# Minibinder design against a bacterial P-II family nitrogen regulatory protein

The target is a bacterial nitrogen regulatory protein of the P-II family.

Target sequence: MKTVFIVYNQALTERVEHILDKLNIRGYSRWPQVQGRGSINGEPHQGTHTWPALNEAVLTVVEDAKVEELMTLLRRLNDKAEMQGLRAFIWDAEIGI

Starting binder sequence: GNSSSENSSAGKMVKQFKAIYKAMRKSGASLEDLKDLIEGLLAELRTMLNVVDKDEDDYAAYVSNTEEGLAIVQKYLDAVEAEIAAQ

Computed backbone of the complex, before any changes:
């Protein structure tokens, strides 16, 4: 089993959820608003944008067999998402409860 | 409308945008700040169009919802740019 944690720009929400559905990954937790702090004023980019650049996050635990295809699809999505992409983190998981 | 477009990411983002825009107008925000807000959302909506593949089974609905959002937000940009030009 692997834990997969995906952090992505809100523009990618429907594509990320579509990928999860496509792989029959139905068990996940989603954070609809995740804020980061990388600037003096707490915005992810320094510049002229006043539009909130909000991220989302998904946490899921999947069988090892699904990881390669999930990463292939997420990597393809990220390659198309110029400056507003995603990060995915993977580690071993043991289900305790 | 009353369709699934209101529940789309584009529809939700446009709804949030309208609330922010209205609040900024009420507080006397500059035309530059309003334009910056609009351009930020347009960039995200354009990313949404860039990331979908034509052979996805939800392509038509996804693009339709996103293009509807772009059209709505573009009208706000056109109005702000007209105000800037009238100065």
């Amino acid at each position: 089993m692997k834990t997969v944690f995906i952090v992505y720009n809100q523009a990618l929400t429907e594509r990320v959820e579509h990928i999860l559905d496509k792989l029959n990954i139905r068990g996940y937790s989603r954070w609809p608003q995740v804020q980061g702090r990388g600037s003096i004023n707490g915005e992810p980019h320094q510049g002229t944008h006043t539009w909130p650049a909000l991220n989302e996050a998904v946490l899921t635990v999947v069988e090892d067999a699904k990881v390669e295809e999930l990463m292939t699809l997420l990597r393809r999505l990220n390659d198309k998402a110029e400056m507003q992409g995603l990060r995915a983190f993977i580690w071993d998981a043991e289900i305790g409860i | 409308g009353n369709s699934s477009s209101e529940n789309s990411s584009a529809g939700k983002m446009v709804k949030q945008f309208k609330a922010i825009y209205k609040a900024m107008r009420k507080s006397g925000a500059s035309l530059e700040d309003l334009k910056d807000l609009i351009e930020g959302l347009l960039a995200e909506l354009r990313t949404m169009l860039n990331v979908v593949d034509k052979d996805e089974d939800d392509y038509a609905a996804y693009v339709s919802n996103t293009e509807e959002g772009l059209a709505i937000v573009q009208k706000y940009l056109d109005a702000v740019e007209a105000e800037i030009a009238a100065q």

Every structure here, and every gain, loss or lack of change, is computed rather than measured.

## Mutant 1

The binder receives asparagine in place of Asp36, serine in place of Glu39 and aspartate in place of Val51. Asp36 hydrogen-bonds to the backbone of target His49 and Thr50, Glu39 grazes His49, and Val51 sits among target Leu12, Arg15, Leu77, Lys80 and Ala81.

The combination is predicted to be severely damaging, so the starting design remains the current lead. No reliable complex emerges. Burying a carboxylate in Val51's largely nonpolar pocket is a plausible cause.

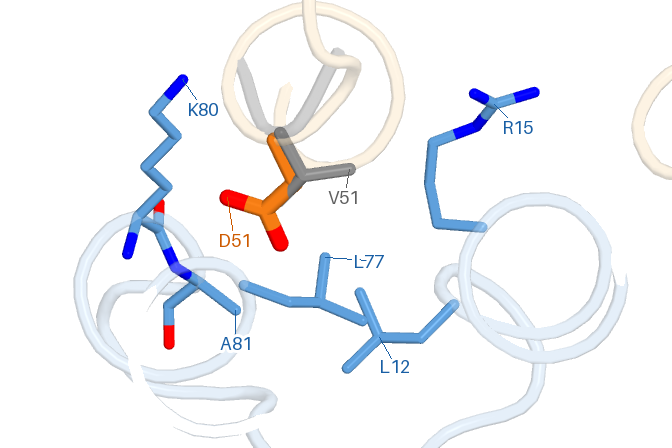
Aspartate (orange) in place of Val51 (gray), overlaid on the earlier pose, with target Leu12, Arg15, Leu77, Lys80 and Ala81 (blue). The close-ups each come from a single predicted structure, whose polar contacts are dashed; the text goes by what most predictions agree on, which may be fewer bonds.

## Mutant 2

This mutant has arginine in place of Gln16, which lies against target Trp51, and isoleucine in place of Glu56, a loop residue bonded to target His18 and Lys22.

Both are predicted to be tolerated together, without gain, and neither is kept. Arg16 hydrogen-bonds to the backbone of target Pro52 and touches Leu54, while Ile56 rests on target His18. Either the salt bridge to Lys22 is dispensable or the new contacts offset its loss.

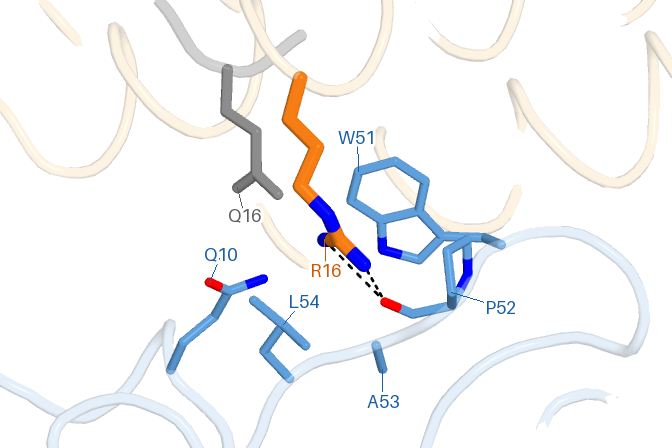
Arginine in place of Gln16, with target Trp51, Pro52 and Leu54.

## Mutant 3

Valine in place of Gln16 alters a contact with target Trp51, and glutamate in place of Val51 alters the helix 2 residue beside target Leu12 and Leu77.

The mutant is expected to be a far weaker binder and is dropped. It cannot be placed reliably on the target. As with aspartate, negative charge probably suits the pocket poorly, though Val16 may contribute.

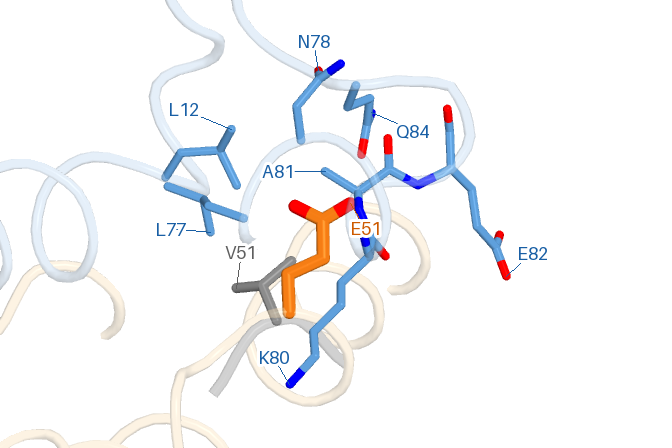
Glutamate in place of Val51, overlaid on the earlier pose, with target Leu12, Leu77, Lys80 and Ala81.

## Mutant 4

The mutations are tyrosine in place of Phe17, glutamine in place of Asp36 and lysine in place of Leu41. Phe17 and Leu41 meet target Trp51 from helices 1 and 2, and Asp36 holds the neighbouring target backbone.

The set is predicted to be damaging and is not adopted. Tyr17 and Gln36 make no lasting contact, Lys41 only brushes target Gln10, and binder Met13 and Gln16 also lose Trp51. The indole probably prefers less polar neighbours.

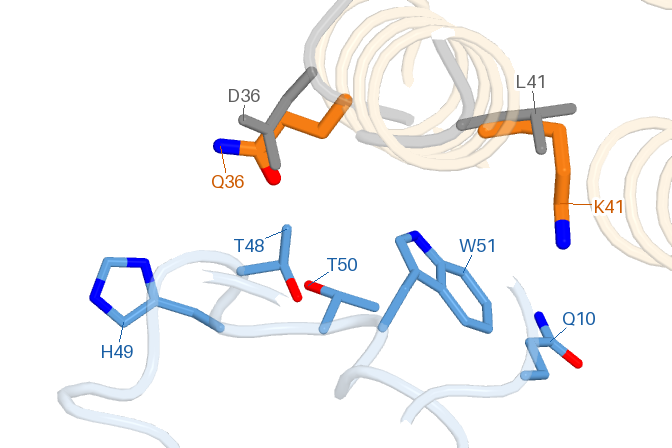
Glutamine in place of Asp36 and lysine in place of Leu41, with target Gln10, His49, Thr50 and Trp51.

## Mutant 5

Here the binder has leucine in place of Ser8, glycine in place of Asp36 and aspartate in place of Tyr62. Ser8 skims target Glu14, Asp36 bonds to target His49 and Thr50, and Tyr62, on helix 3, covers target Glu14 and Arg15.

A much weaker binder is expected, and the current lead stands. The binding geometry is uncertain, but glycine may loosen helix 2, and Asp62 would replace an aromatic contact with a like charge near Glu14.

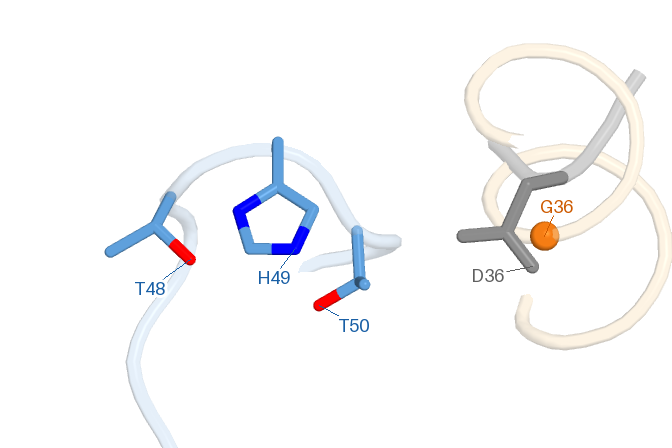
Glycine in place of Asp36, with target Thr48, His49 and Thr50.

## Mutant 6

Lysine in place of Glu56 accompanies tryptophan in place of Tyr62. The glutamate engages target His18 and Lys22, and the tyrosine lies on target Glu14 and Arg15.

The pair is predicted to be highly damaging and is discarded. Without a dependable complex, the explanations are tentative: lysine may repel the target's basic side chains, and tryptophan may be too bulky.

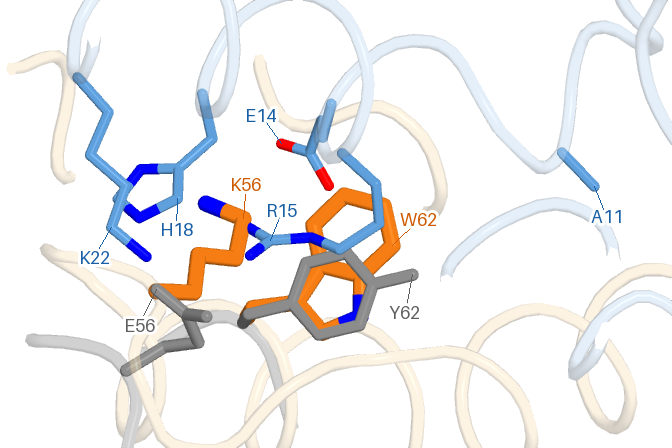
Lysine in place of Glu56 and tryptophan in place of Tyr62, overlaid on the earlier pose, with target Glu14, Arg15, His18 and Lys22.

## Mutant 7

This mutant carries glutamine in place of Asp36, the partner of target His49 and Thr50, and glutamate in place of Val52, a loop residue touching target Arg15.

It is expected to be a far weaker binder, and the current lead is unchanged. No convincing arrangement is found. Glutamine may fit the backbone hydrogen bonds poorly, or valine's nonpolar contact may matter more than an extra charge near Arg15.

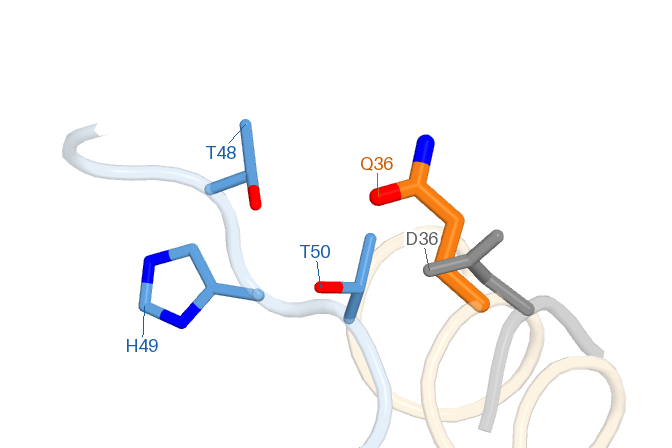
Glutamine in place of Asp36, with target Thr48, His49 and Thr50.

## Mutant 8

The loop after helix 2 takes aspartate in place of Glu56 and methionine in place of Asp58. The original residues form salt bridges with target Lys22 and Arg15 respectively, and both contact target His18.

The mutations are predicted to be very damaging and are left behind. The complex is too uncertain to read, but losing the charge that pairs with Arg15 is a reasonable suspect.

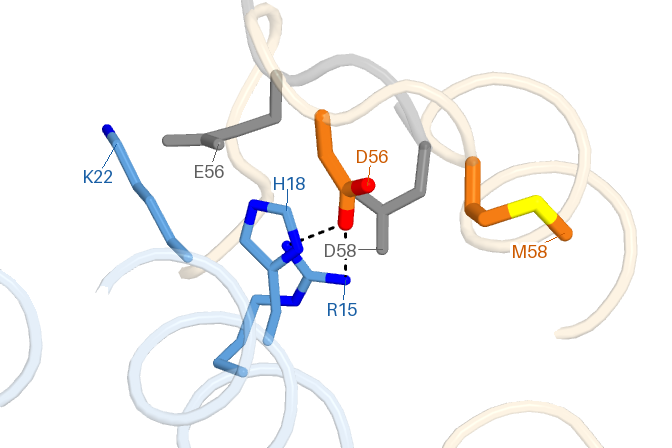
Aspartate in place of Glu56 and methionine in place of Asp58, with target Arg15, His18 and Lys22.

## Mutant 9

The binder receives glutamine in place of Ser9, which touches target Glu14 from helix 1, and glutamate in place of Asp53, a loop residue paired with target Lys80.

This is predicted to be advantageous, and the mutant becomes the current lead. Gln9 hydrogen-bonds to the backbone of target Gln10, lies against Thr13 and Glu14, and bonds to Glu14 through its own backbone. Glu53 bridges both target Arg76 and Lys80. Longer reach at either position probably helps, although binder Met13 and Gln16 ease away from target Trp51.

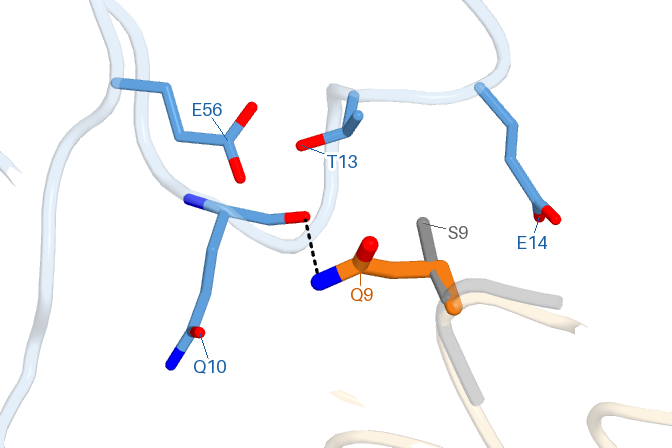
Glutamine in place of Ser9, with target Gln10, Thr13 and Glu14.

## Mutant 10

The mutations are valine in place of Gln16, leucine in place of Met48 and glutamate in place of Asn50. Met48 rests on target Ala11, while Gln16 only skirts the area around target Trp51 and Asn50 grazes target Lys80.

The result is expected to be a much weaker binder and is set aside. No trustworthy contacts are available to explain it. Branched side chains may fit poorly at positions 16 or 48.

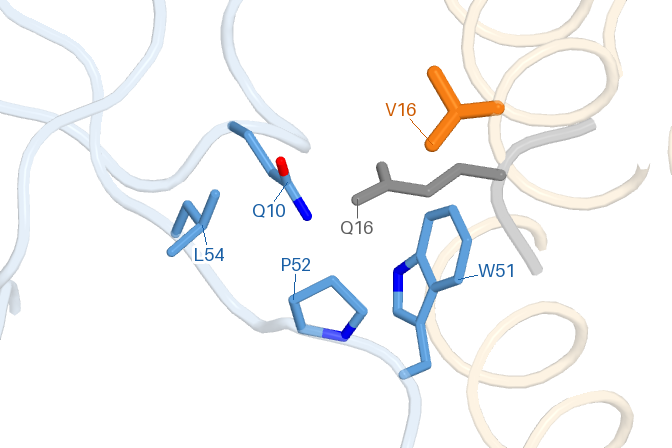
Valine in place of Gln16, with target Gln10, Trp51, Pro52 and Leu54.

## Mutant 11

Helix 2 takes threonine in place of Leu37, which contacts target Thr50 and Trp51, and histidine in place of Glu44, which hydrogen-bonds to target Asn9, Gln10 and Trp51.

The pair is predicted to be damaging, so the current lead stays. Thr37 hardly reaches Trp51, and His44 touches target Gln10, Ala11 and Pro52 without those hydrogen bonds. Poorer enclosure of the target tryptophan is the likely cost.

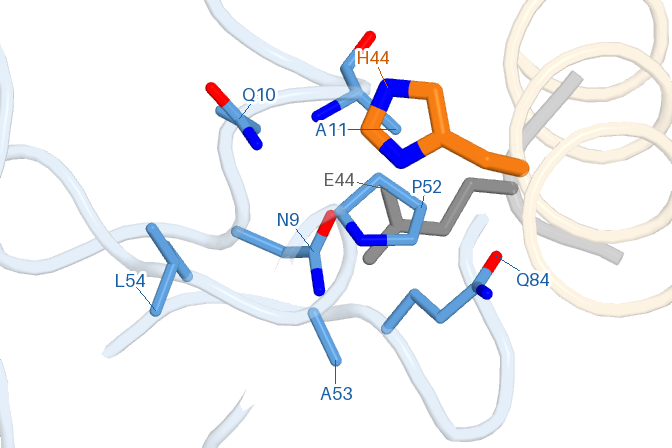
Histidine in place of Glu44, with target Asn9, Gln10, Ala11 and Pro52.

## Mutant 12

Serine in place of Gln9 comes with phenylalanine in place of Met48. Gln9 spans target Gln10, Thr13 and Glu14, and Met48 meets target Ala11.

The mutations are predicted to be severely damaging and are not retained. The binder finds no reliable placement. Since the starting design accommodates serine, suspicion falls mainly on the rigid phenyl ring, which may crowd Ala11.

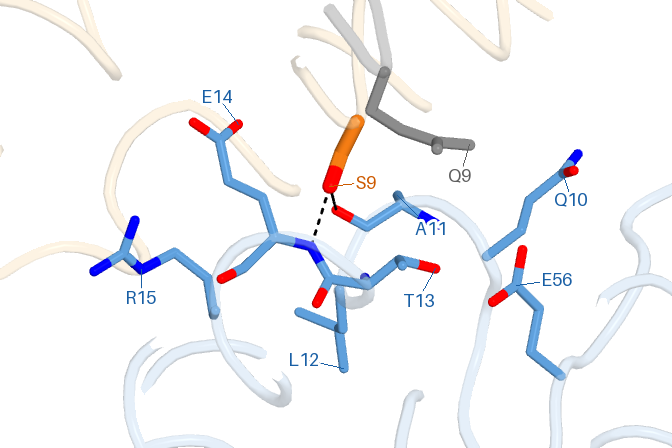
Serine in place of Gln9, with target Gln10, Thr13 and Glu14.

## Mutant 13

This mutant has arginine in place of Met24, a helix 1 residue without a consistent target contact, and proline in place of Leu41, which touches target Trp51.

It is expected to be a stronger binder and takes over as the current lead. Arg24 reaches target His49, Pro41 keeps the Trp51 contact and binder Gln16 regains it, though contacts with target Thr50 are lost. Proline often strains a helix, but its nonpolar ring seems acceptable beside the indole. Either mutation could account for the gain.

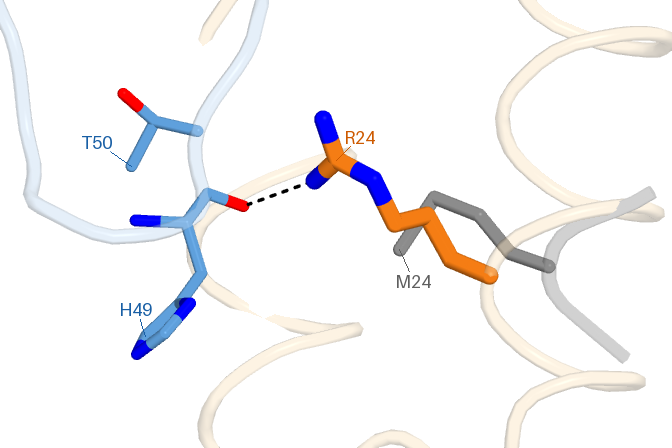
Arginine in place of Met24, with target His49 and Thr50.

## Mutant 14

The binder takes lysine in place of Ser3, isoleucine in place of Met13 and aspartate in place of Glu56. Ser3 has no regular partner, Met13 brushes target Gln10 and Trp51, and Glu56 now engages target Arg15, His18 and Lys22.

Together they are predicted to be advantageous, and all three enter the current lead. Lys3 stays free, Ile13 settles on Gln10, and Asp56 keeps the Arg15 salt bridge and touches His18 while giving up Lys22. Binder Gln16 and Glu44 also add contacts with Gln10, so a closer fit there may explain the benefit.

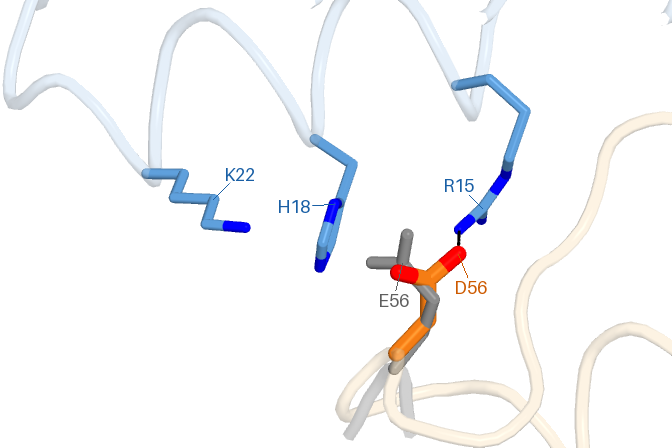
Aspartate in place of Glu56, with target Arg15, His18 and Lys22.

## Mutant 15

Valine in place of Ile13 shortens a side chain lying on target Gln10, and valine in place of Asp33 changes a helix 2 residue with no persistent contact.

A weaker binder is expected, and neither mutation is kept. Val13 only grazes target Gln10 and Trp51, Val33 finds no partner, and binder Arg24 loses a hydrogen bond to the backbone of target His49. Isoleucine's extra carbon may matter, or Asp33 may help position Arg24.

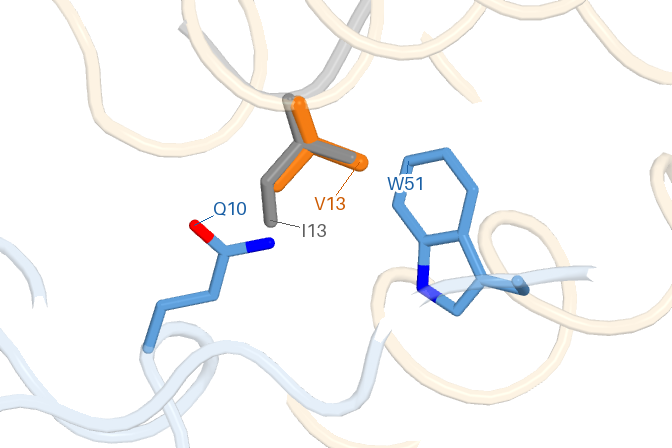
Valine in place of Ile13, with target Gln10 and Trp51.

## Mutant 16

The mutations are leucine in place of Ala43, which just reaches target Gln84, and tryptophan in place of Tyr62, which covers target Glu14 and Arg15.

They are predicted to be highly damaging, leaving the current lead in place. Leu43 meets Gln84, and Trp62 hydrogen-bonds to Glu14 while touching Arg15, but binder Thr47 and Arg24 lose their hydrogen bonds to target Gln84 and His49. Added bulk may shift the binder. Both mutants containing Trp62 fare badly, although neither isolates it.

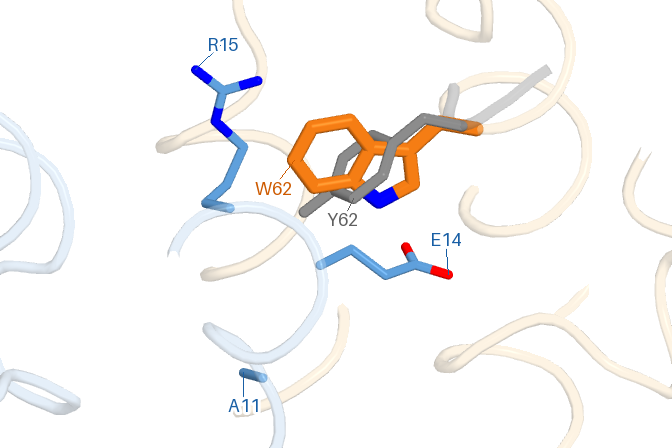
Tryptophan in place of Tyr62, with target Ala11, Glu14 and Arg15.

## Mutant 17

Helix 2 receives valine in place of Pro41, beside target Trp51, and tryptophan in place of Val51, in the pocket lined by target Leu12 and Leu77.

This mutant is expected to be a far weaker binder and is dropped. Val41 preserves its contact. The new tryptophan spreads onto target Ala11 and Gln84 and hydrogen-bonds with Lys80 but misses Leu77, while binder Glu44 loses its bonds to target Asn9 and Gln10. The ring is probably too large to seat properly.

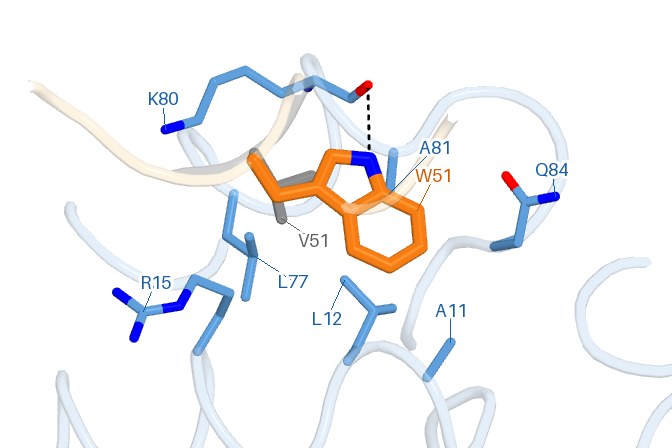
Tryptophan in place of Val51, with target Ala11, Leu12, Leu77, Lys80 and Gln84.

## Mutant 18

Here the binder has methionine in place of Ile20, which touches target Trp51 and Pro52, and leucine in place of Glu44, which hydrogen-bonds to target Asn9, Gln10 and Trp51.

The pair is predicted to be tolerated, with no clear change, and the current lead is retained. Met20 keeps the same partners, and Leu44 lies against target Gln10, Ala11, Trp51 and Gln84. Nonpolar contact may compensate for glutamate's hydrogen bonds, particularly as leucine, unlike histidine, stays on Trp51.

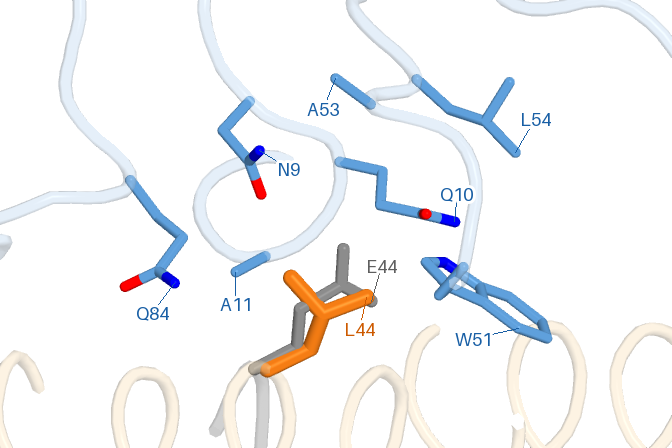
Leucine in place of Glu44, with target Gln10, Ala11, Trp51 and Gln84.

## The final design

The best design is mutant 14, which is expected to be a far stronger binder than the start and gives a confidently modelled interface. It carries Lys3, Gln9, Ile13, Arg24, Pro41, Glu53 and Asp56.

Final sequence: GNKSSENSQAGKIVKQFKAIYKARRKSGASLEDLKDLIEGPLAELRTMLNVVEKDDDDYAAYVSNTEEGLAIVQKYLDAVEAEIAAQ

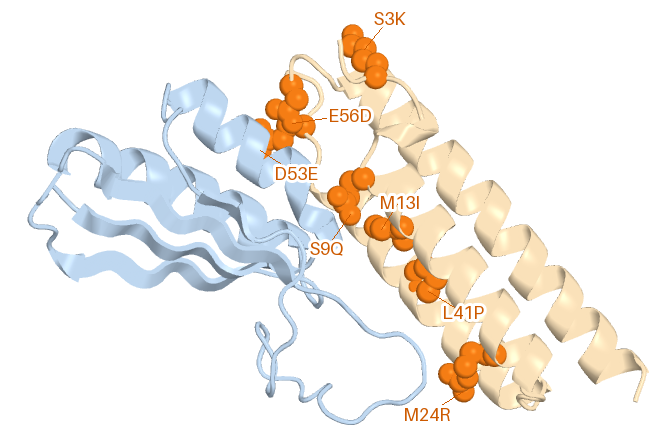
The whole final complex, with the target pale blue, the binder pale orange and side chains that differ from the start as orange spheres.

## What this target wants from a binder

Because every mutant combines mutations, preferences at single positions are inferred. The predictions favor nonpolar side chains around target Trp51, supplied by binder Phe17, Ile20, Leu37 and Pro41, with glutamate or leucine at position 44. They also favor a small hydrophobic residue, binder Val51, in the pocket by target Leu12 and Leu77, with binder Thr47 and Met48 against target Ala11.

Around this core, they favor side chains with enough reach: binder Gln9, Ile13 and Gln16 at target Gln10, and binder Arg24 at target His49. An acidic binder loop suits the target's basic residues, with Glu53 facing target Arg76 and Lys80, and Asp56 and Asp58 facing target Arg15, which binder Val52 and Tyr62 also cover.

The predictions argue against acidic or bulky residues at binder position 51, more polar replacements at 17, 37 and 41, and valine at 13 or 16. Mutants replacing binder Asp36, Met48, Asp58 or Tyr62 all fare worse, and new contacts from a large side chain appear not to pay when existing ones are disrupted.